Student: The target is a YjbQ family protein from Chloroflexota: MGKFRFTALIQHTTFSVIINENEPLLIKDVQHFLERSAPKDAYYGHNDFELRTVSMRPNECPNGHAHCQHLILGTSEIVPVIDGNPLLGEFQRVFLVELDEPKPRQIAIQVMGL

The starting minibinder is: MRKIYDADPSESSDGGTLILVVDLFALIRAIAPPPDPDDDEGFYAFVIITPRKDDDGDDKYKVYVRFEDEEEFERALEEEEE

Predicted structure:
């Protein structure tokens, strides 16, 4: 009988992993909550490219909202697996959340058997 | 690097947050350790998520797995090819 767990760590600060219910109206509520909490069109010092010098990349787009929303959602989750089945509650699903622009994203997965 | 599933993003009315449901069974099947009850060694893998257009021109996400050491990830040989 196979028992293991995996730990997911998002390798970015504008991309998140969460566990929540897969219900379409709730998903919209989550999107609205993030927008209210850290609006895309608000001022962020991180977006002030005339002031910012640290970690500057060419062609960087304004993403201060995504960093703040990432702080709210988080960067890691742990899921136990028993006999090929994730040990999740009835309504729990795992989601990945793009907070910036669509682009390639990477997640480190550690798998530990037991 | 091997593709393990395609994902559809949630619809966003304001071009903001996109939410992707993880196909956990596809992921588990791709990363599960060998069926050896005495084997408790851990390993690392990377999941790569890329936006792509499908054959109909619709935006999709493709999800891949990449292993660090192919000898430690021999269970990938047990997966069916597409």
């Amino acid at each position: 009988m196979g028992k293991f767990r995996f730990t997911a760590l998002i390798q970015h600060t504008t991309f998140s992993v969460i566990i929540n219910e897969n219900e379409p109206l709730l998903i919209k509520d989550v999107q609205h909550f993030l927008e209210r909490s850290a609006p895309k069109d608000a001022y962020y010092g991180h977006n002030d490219f005339e002031l910012r010098t640290v970690s500057m990349r060419p062609n960087e787009c304004p993403n201060g909202h995504a960093h703040c929303q990432h702080l709210i959602l988080g960067t890691s989750e742990i899921v136990p697996v028993i006999d090929g089945n994730p040990l999740l509650g009835e309504f729990q699903r795992v989601f990945l959340v793009e907070l910036d622009e669509p682009k390639p994203r990477q997640i480190a997965i550690q798998v530990m058997g037991l | 690097m091997r593709k393990i599933y395609d994902a559809d993003p949630s619809e966003s009315s304001d071009g903001g947050t996109l939410i992707l449901v993880v196909d956990l069974f596809a992921l588990i099947r791709a990363i599960a350790p060998p069926p050896d009850p005495d084997d408790d060694e851990g390993f690392y893998a990377f999941v790569i998520i890329t936006p792509r257009k499908d054959d109909d021109g619709d935006d999709k996400y493709k999800v891949y797995v990449r292993f660090e050491d192919e000898e430690e990830f021999e269970r990938a040989l047990e997966e069916e090819e597409e």

Tutor: Every structure and every effect on binding here is a computational judgment from a predicted interface, not a measurement.

Student: Is a candidate with L20I and F46P worth synthesizing for tighter binding?

Tutor: No, it is predicted to bind far worse. Binder I20 keeps its backbone hydrogen bond with target L96 but loses leucine's side-chain contact. Binder F46 lies against target Q106 and A108, whereas proline only grazes R105. Proline also lacks an amide hydrogen, so it may disturb this strand. The starting design remains the baseline.

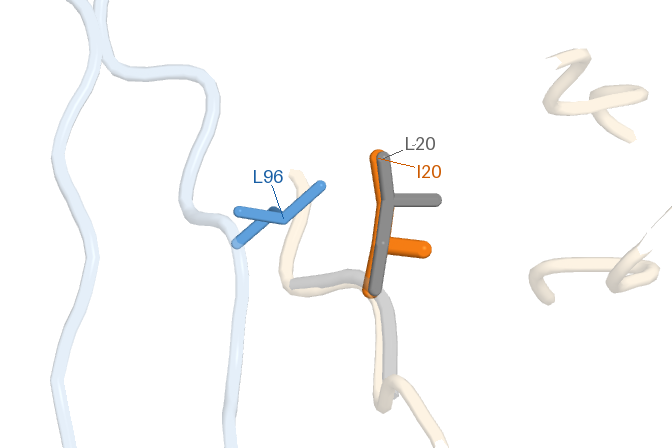
L20I beside target L96, with the old side chain gray, the new one orange and target residues blue. Only one of the repeated predictions is pictured each time, with dashes for its possible hydrogen bonds; the text goes by what most predictions agree on, which may be fewer bonds.

Student: Would L24A with Y61D be a step backward?

Tutor: Yes, predicted binding worsens sharply. In the binder's first helix, L24 nestles among target F6, P86 and V94. With alanine the binder shifts, and A24 takes over the backbone bond that binder V22 makes with target V94. Losing a hydrophobic anchor may let it slide, though Y61D also removes a faint contact with target P102.

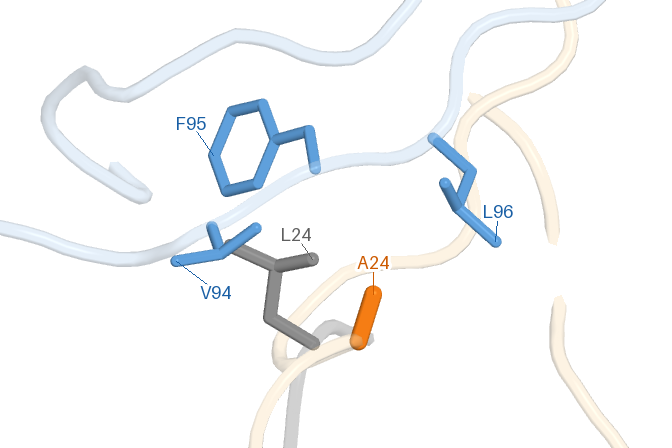
L24A near target V94, F95 and L96, with the old binder laid onto the new pose.

Student: What happens to affinity when I19F and I48S are introduced?

Tutor: Predicted affinity holds steady, so the baseline stays. Binder F19 keeps isoleucine's contacts with target Q31, F95 and V97 and also reaches I27 and V30, suggesting room for a larger hydrophobic group. Binder S48 largely gives up isoleucine's contact with target Q106. The mutations may offset each other, or both may matter little.

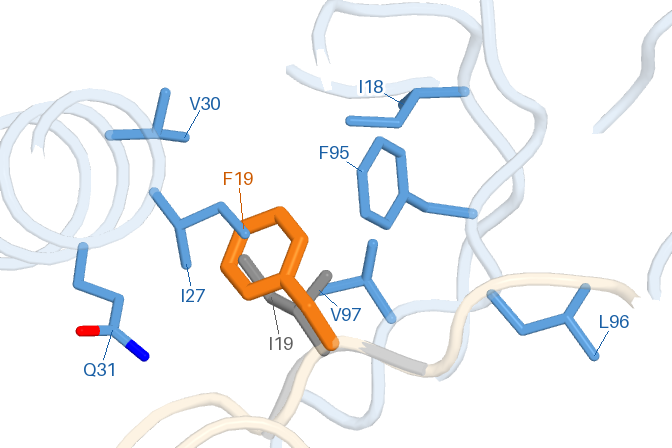
I19F among target I27, V30, Q31, F95 and V97.

Student: Is the combination of L18Y, A45P and R66H an upgrade or a downgrade?

Tutor: A large predicted downgrade, with no reliable placement on the target. In the baseline, binder L18 and A45 pair through their backbones with target E98 and I109, and binder R66 hydrogen-bonds to target Q106. Proline cannot donate a backbone hydrogen bond, making A45P a plausible culprit, but it is not isolated.

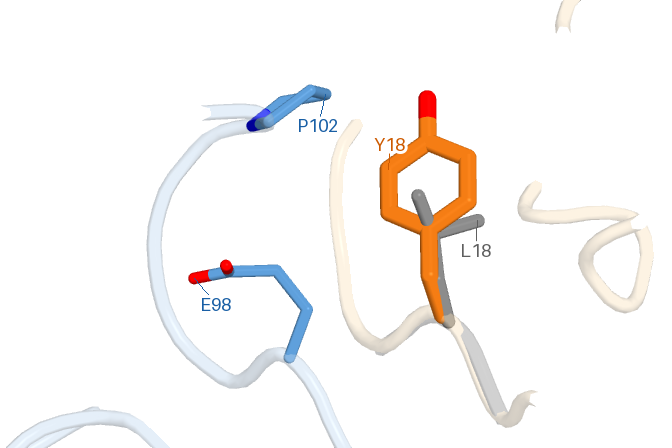
L18Y with target E98 and P102.

Student: What do G42W and P51D do to affinity?

Tutor: They lower it greatly in the prediction, and the bound arrangement becomes uncertain. Binder G42 sits in a loop, brushing target V111 and M112, while binder P51 rests against the target's P102, K103 and P104. Tryptophan may be too bulky for that loop, and aspartate may fit poorly between target prolines.

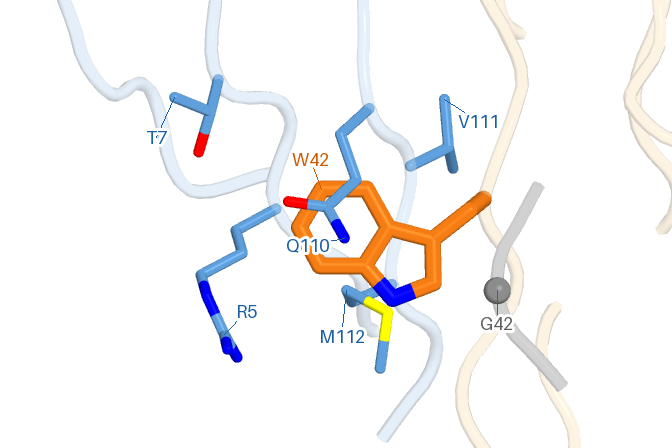
G42W near target Q110, V111 and M112, with the variant laid onto the earlier design's pose.

Student: How do V21N, L24R and F25I alter the interaction?

Tutor: The predicted interaction is much diminished, with no trustworthy docking. In the baseline, binder V21 contacts target F95, and binder L24 and F25 both cover target P86. Putting an amide and a charge on this nonpolar surface is probably costly, although the individual effects cannot be separated.

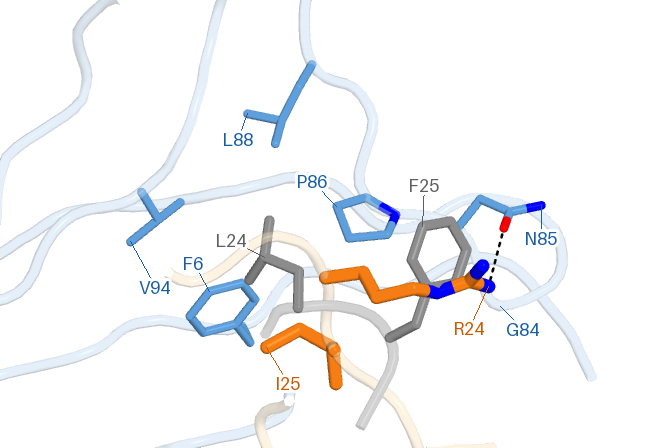
F25I and L24R near target F6, P86 and V94.

Student: Is a candidate carrying I28V, I31T and A32F worth making?

Tutor: No, its predicted binding is much weaker. Binder position 28 leaves target V81, G84 and P86 for F6 and I109. Binder I31 touches target F6 and V111, and binder A32 touches target F4, but neither replacement keeps a stable contact. The helix seems to depend on side chains that match the shape of this hydrophobic patch.

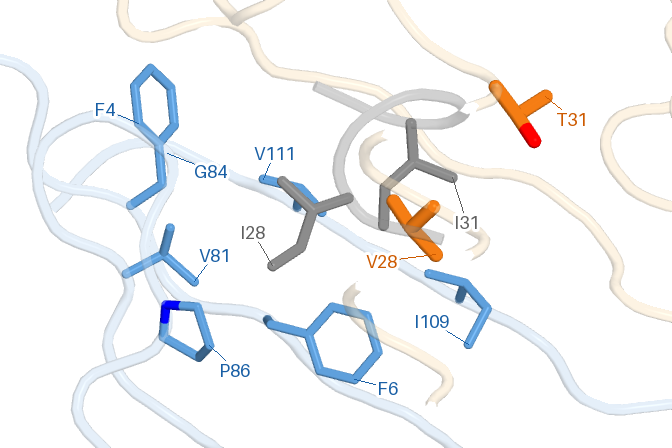
I28V and I31T near target F4, F6, V81, P86, I109 and V111.

Student: Would I49L with F73Y set the binder back?

Tutor: No, it is a predicted step forward and becomes the baseline. Binder L49 retains the contacts with target F15, L96 and I107 and the backbone bond with R105, and now also leans against R105. Elsewhere, binder E11 gains a salt bridge with target K28. Binder position 73 stays off the interface. Leucine's different branching may fit better, though an indirect effect of F73Y remains possible.

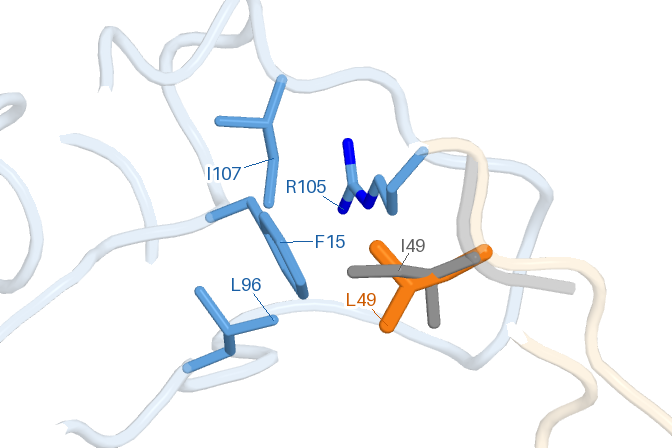
I49L among target F15, L96, R105 and I107.

Student: What happens to affinity with I19V and F25T?

Tutor: Predicted affinity falls, and the binder shifts. Binder V19 keeps only target Q31, losing I27, F95 and V97. Binder T25 trades the contact with target P86 for one with R93 and a hydrogen bond to the V94 backbone. Both mutations shrink hydrophobic side chains, and the new polar contact apparently does not compensate.

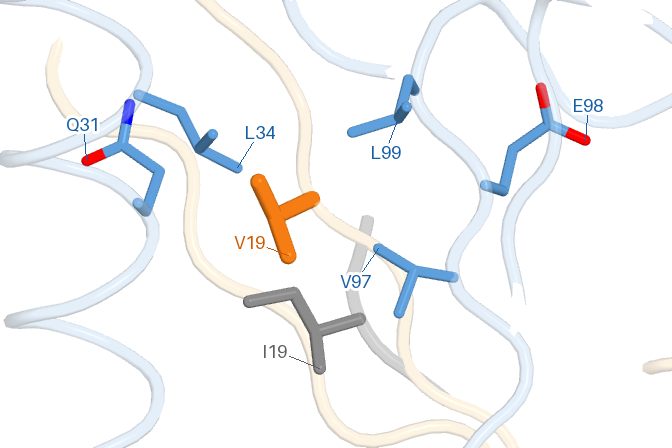
I19V near target Q31, L34 and V97, with the old binder laid onto the new pose.

Student: Do L20E and L49F make an upgrade or a downgrade?

Tutor: A steep downgrade in the prediction, again with a shifted binder. Binder E20 loses both the backbone pairing and the side-chain contact with target L96, meeting N22 and F95 instead. Binder F49 keeps target L96 and I107 but leaves F15. A charge probably suits this hydrophobic spot poorly, and the ring may fit less well than leucine.

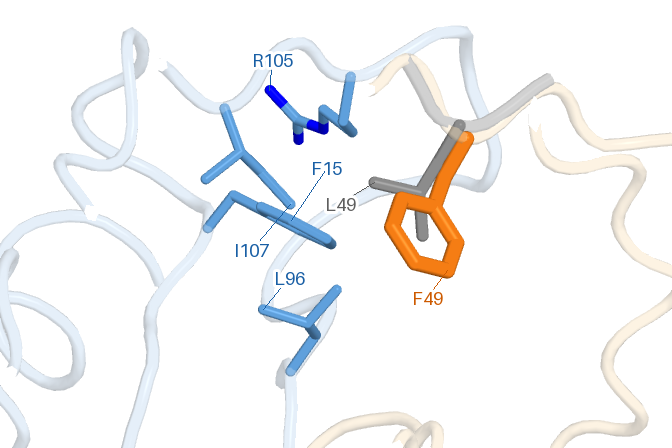
L49F with target F15, L96, R105 and I107.

Student: What does pairing I28W with I31V do to affinity?

Tutor: It lowers predicted affinity substantially. Binder W28 abandons target V81, G84 and P86 for F6 and V111, the residues that binder I31 normally covers, while binder V31 makes no lasting contact. Smaller and larger replacements at 28 both leave the original site, suggesting that isoleucine fits it well, though each comes with a shortened residue 31.

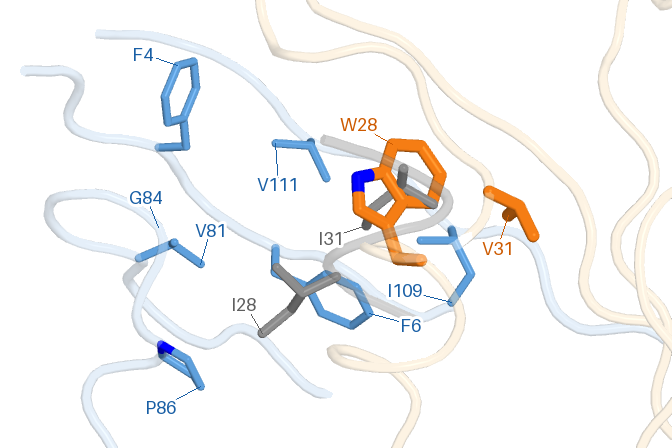
I28W and I31V near target F6, V81, G84, P86 and V111.

Student: How is the interaction altered by E11A and Y44R?

Tutor: It is predicted to weaken. Binder A11 keeps a backbone hydrogen bond to target Q31 but cannot form glutamate's salt bridge with K28. Binder R44 still lies against target Q110, without tyrosine's hydrogen bond. Either polar loss could contribute.

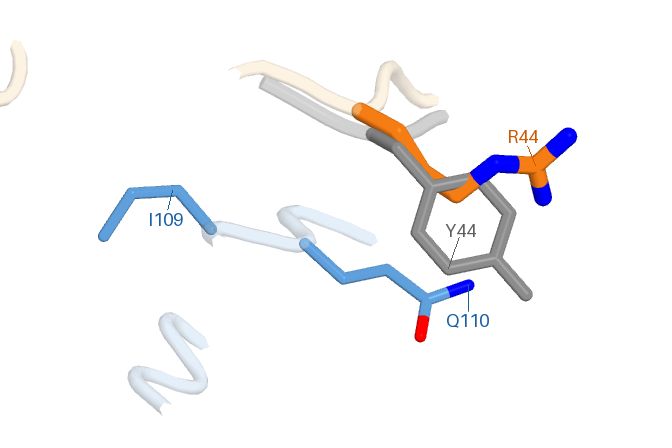
Y44R beside target I109 and Q110.

Student: Is the L20H and E41D candidate worth synthesizing?

Tutor: No, it is expected to bind worse. Binder H20 preserves the backbone bond with target L96 but loses the side-chain contact, and binder L49 loses target F15. Binder D41 gives up only a marginal touch on target M112. Isoleucine, glutamate and histidine at 20 all forfeit the L96 side-chain contact, which points to leucine's shape as well as its hydrophobicity, although each has a companion mutation.

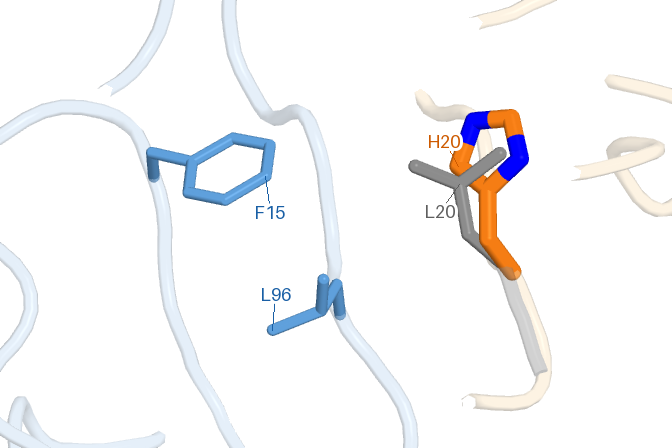
L20H near target F15 and L96.

Student: Would G16Y, T17I and P33V together be a step backward?

Tutor: No, they are a predicted step forward, and this candidate becomes the baseline. Binder G16 only skims target E98 and D100, whereas Y16 hydrogen-bonds to E35 and Q69 and lies against K40, H65 and L99. Binder I17 loses a backbone hydrogen bond to target Q31 but adds hydrophobic contacts with L34 and L99. Binder V33 loses a slight touch on target M1. The enlarged loop interface probably explains the gain, which comes despite losing the salt bridge from binder E11.

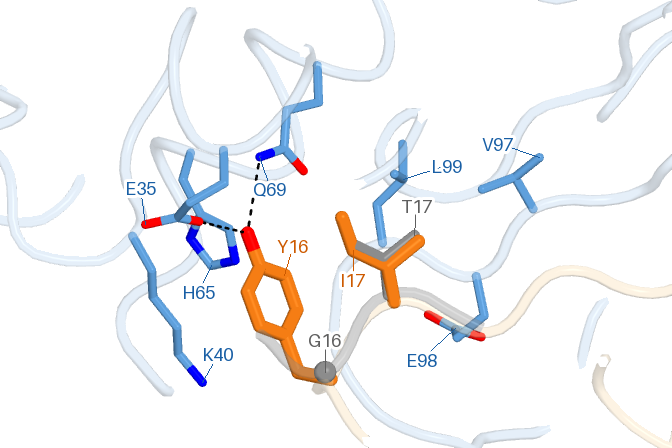
T17I and G16Y with target E35, K40, H65, Q69 and L99.

Student: What happens to affinity when G15D and A30L go in?

Tutor: Predicted affinity drops steeply. Neither original binder residue has a consistent target contact; afterward, D15 just brushes target Q31 and L30 still has none. Binder Y16 loses target L99, so the loop may need glycine's flexibility, but the contacts do not explain so large a fall.

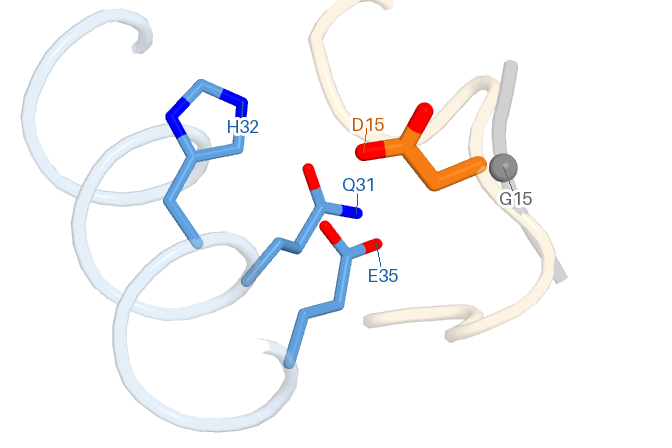
G15D near target Q31, H32 and E35.

Student: Upgrade or downgrade for R29V, E80V and E81P?

Tutor: A major predicted downgrade. Binder V29 only grazes target G84, and binder positions 80 and 81 stay away from the target. Elsewhere, binder S12 loses its hydrogen bond to the target's P24 backbone, and binder L27 loses target F6. The mutated residues' contacts offer no clear explanation, though valine and proline may destabilize the helices.

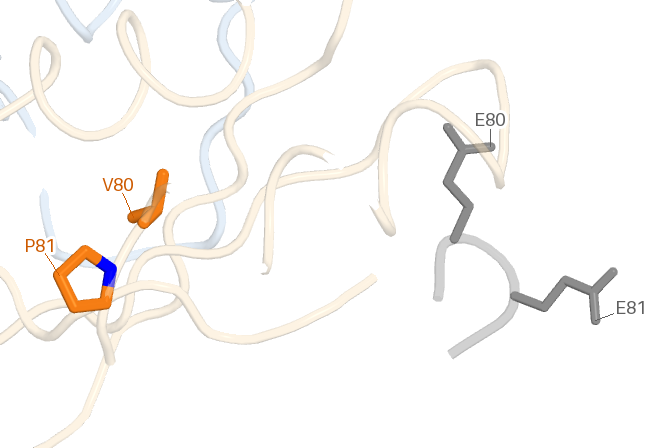
E81P and E80V, with the old binder laid onto the new pose and no target residue close enough to draw.

Student: What do Y16F and A45Q do to affinity?

Tutor: They reduce it greatly in the prediction. Without the hydroxyl, binder F16 loses the hydrogen bonds to target E35 and Q69, along with the H65 and L99 contacts, keeping only K40. Binder Q45 retains its backbone bond with target I109. That suggests the hydroxyl holds the ring in place, although glutamine's bulk could also hurt.

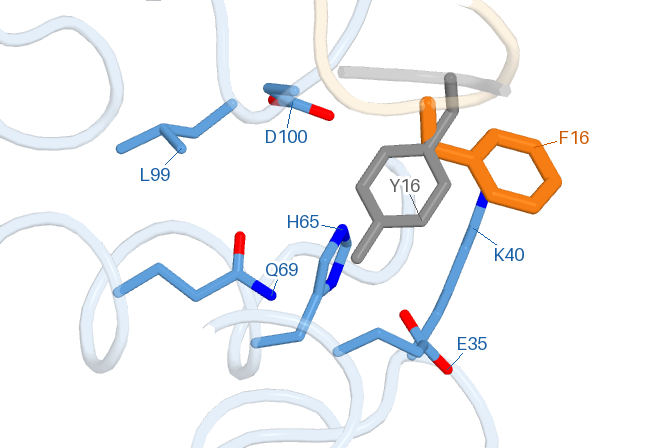
Y16F with target E35, K40, H65, Q69 and L99.

Student: Which design comes out best overall?

Tutor: The one carrying G16Y, T17I, P33V, I49L and F73Y. It has a confidently modelled interface and is predicted to bind better than the start: MRKIYDADPSESSDGYILILVVDLFALIRAIAVPPDPDDDEGFYAFVILTPRKDDDGDDKYKVYVRFEDEEEYERALEEEEE

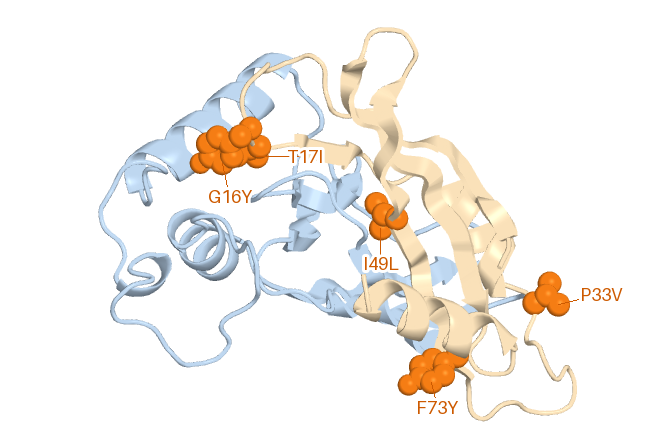
The final complex, with the target pale blue, the binder pale orange and side chains that differ from the start as orange spheres.

Student: What does this target want from a binder?

Tutor: The predictions favor two binder strands pairing with the target's backbone: residues 18 to 22 along target E98 to V94, and 43 to 49 along target V111 to R105. They favor leucine at binder positions 20 and 49 around target L96, and a sizable hydrophobic residue at 19 against target F95. On the helix, binder L24, F25, I28 and I31 cover the nonpolar surface formed by target F6, V81, P86, V94 and V111. In the loop, the preferred pair is tyrosine at 16, bonding to target E35 and Q69, and isoleucine at 17, against target L34 and L99.

They disfavor proline within the pairing stretches, charged or polar groups at the hydrophobic anchors, and shrinking those anchors or enlarging the ones at 28 and 49. Even mutations away from the interface can accompany large predicted losses. Because every candidate combines mutations, these preferences for individual positions remain inferences.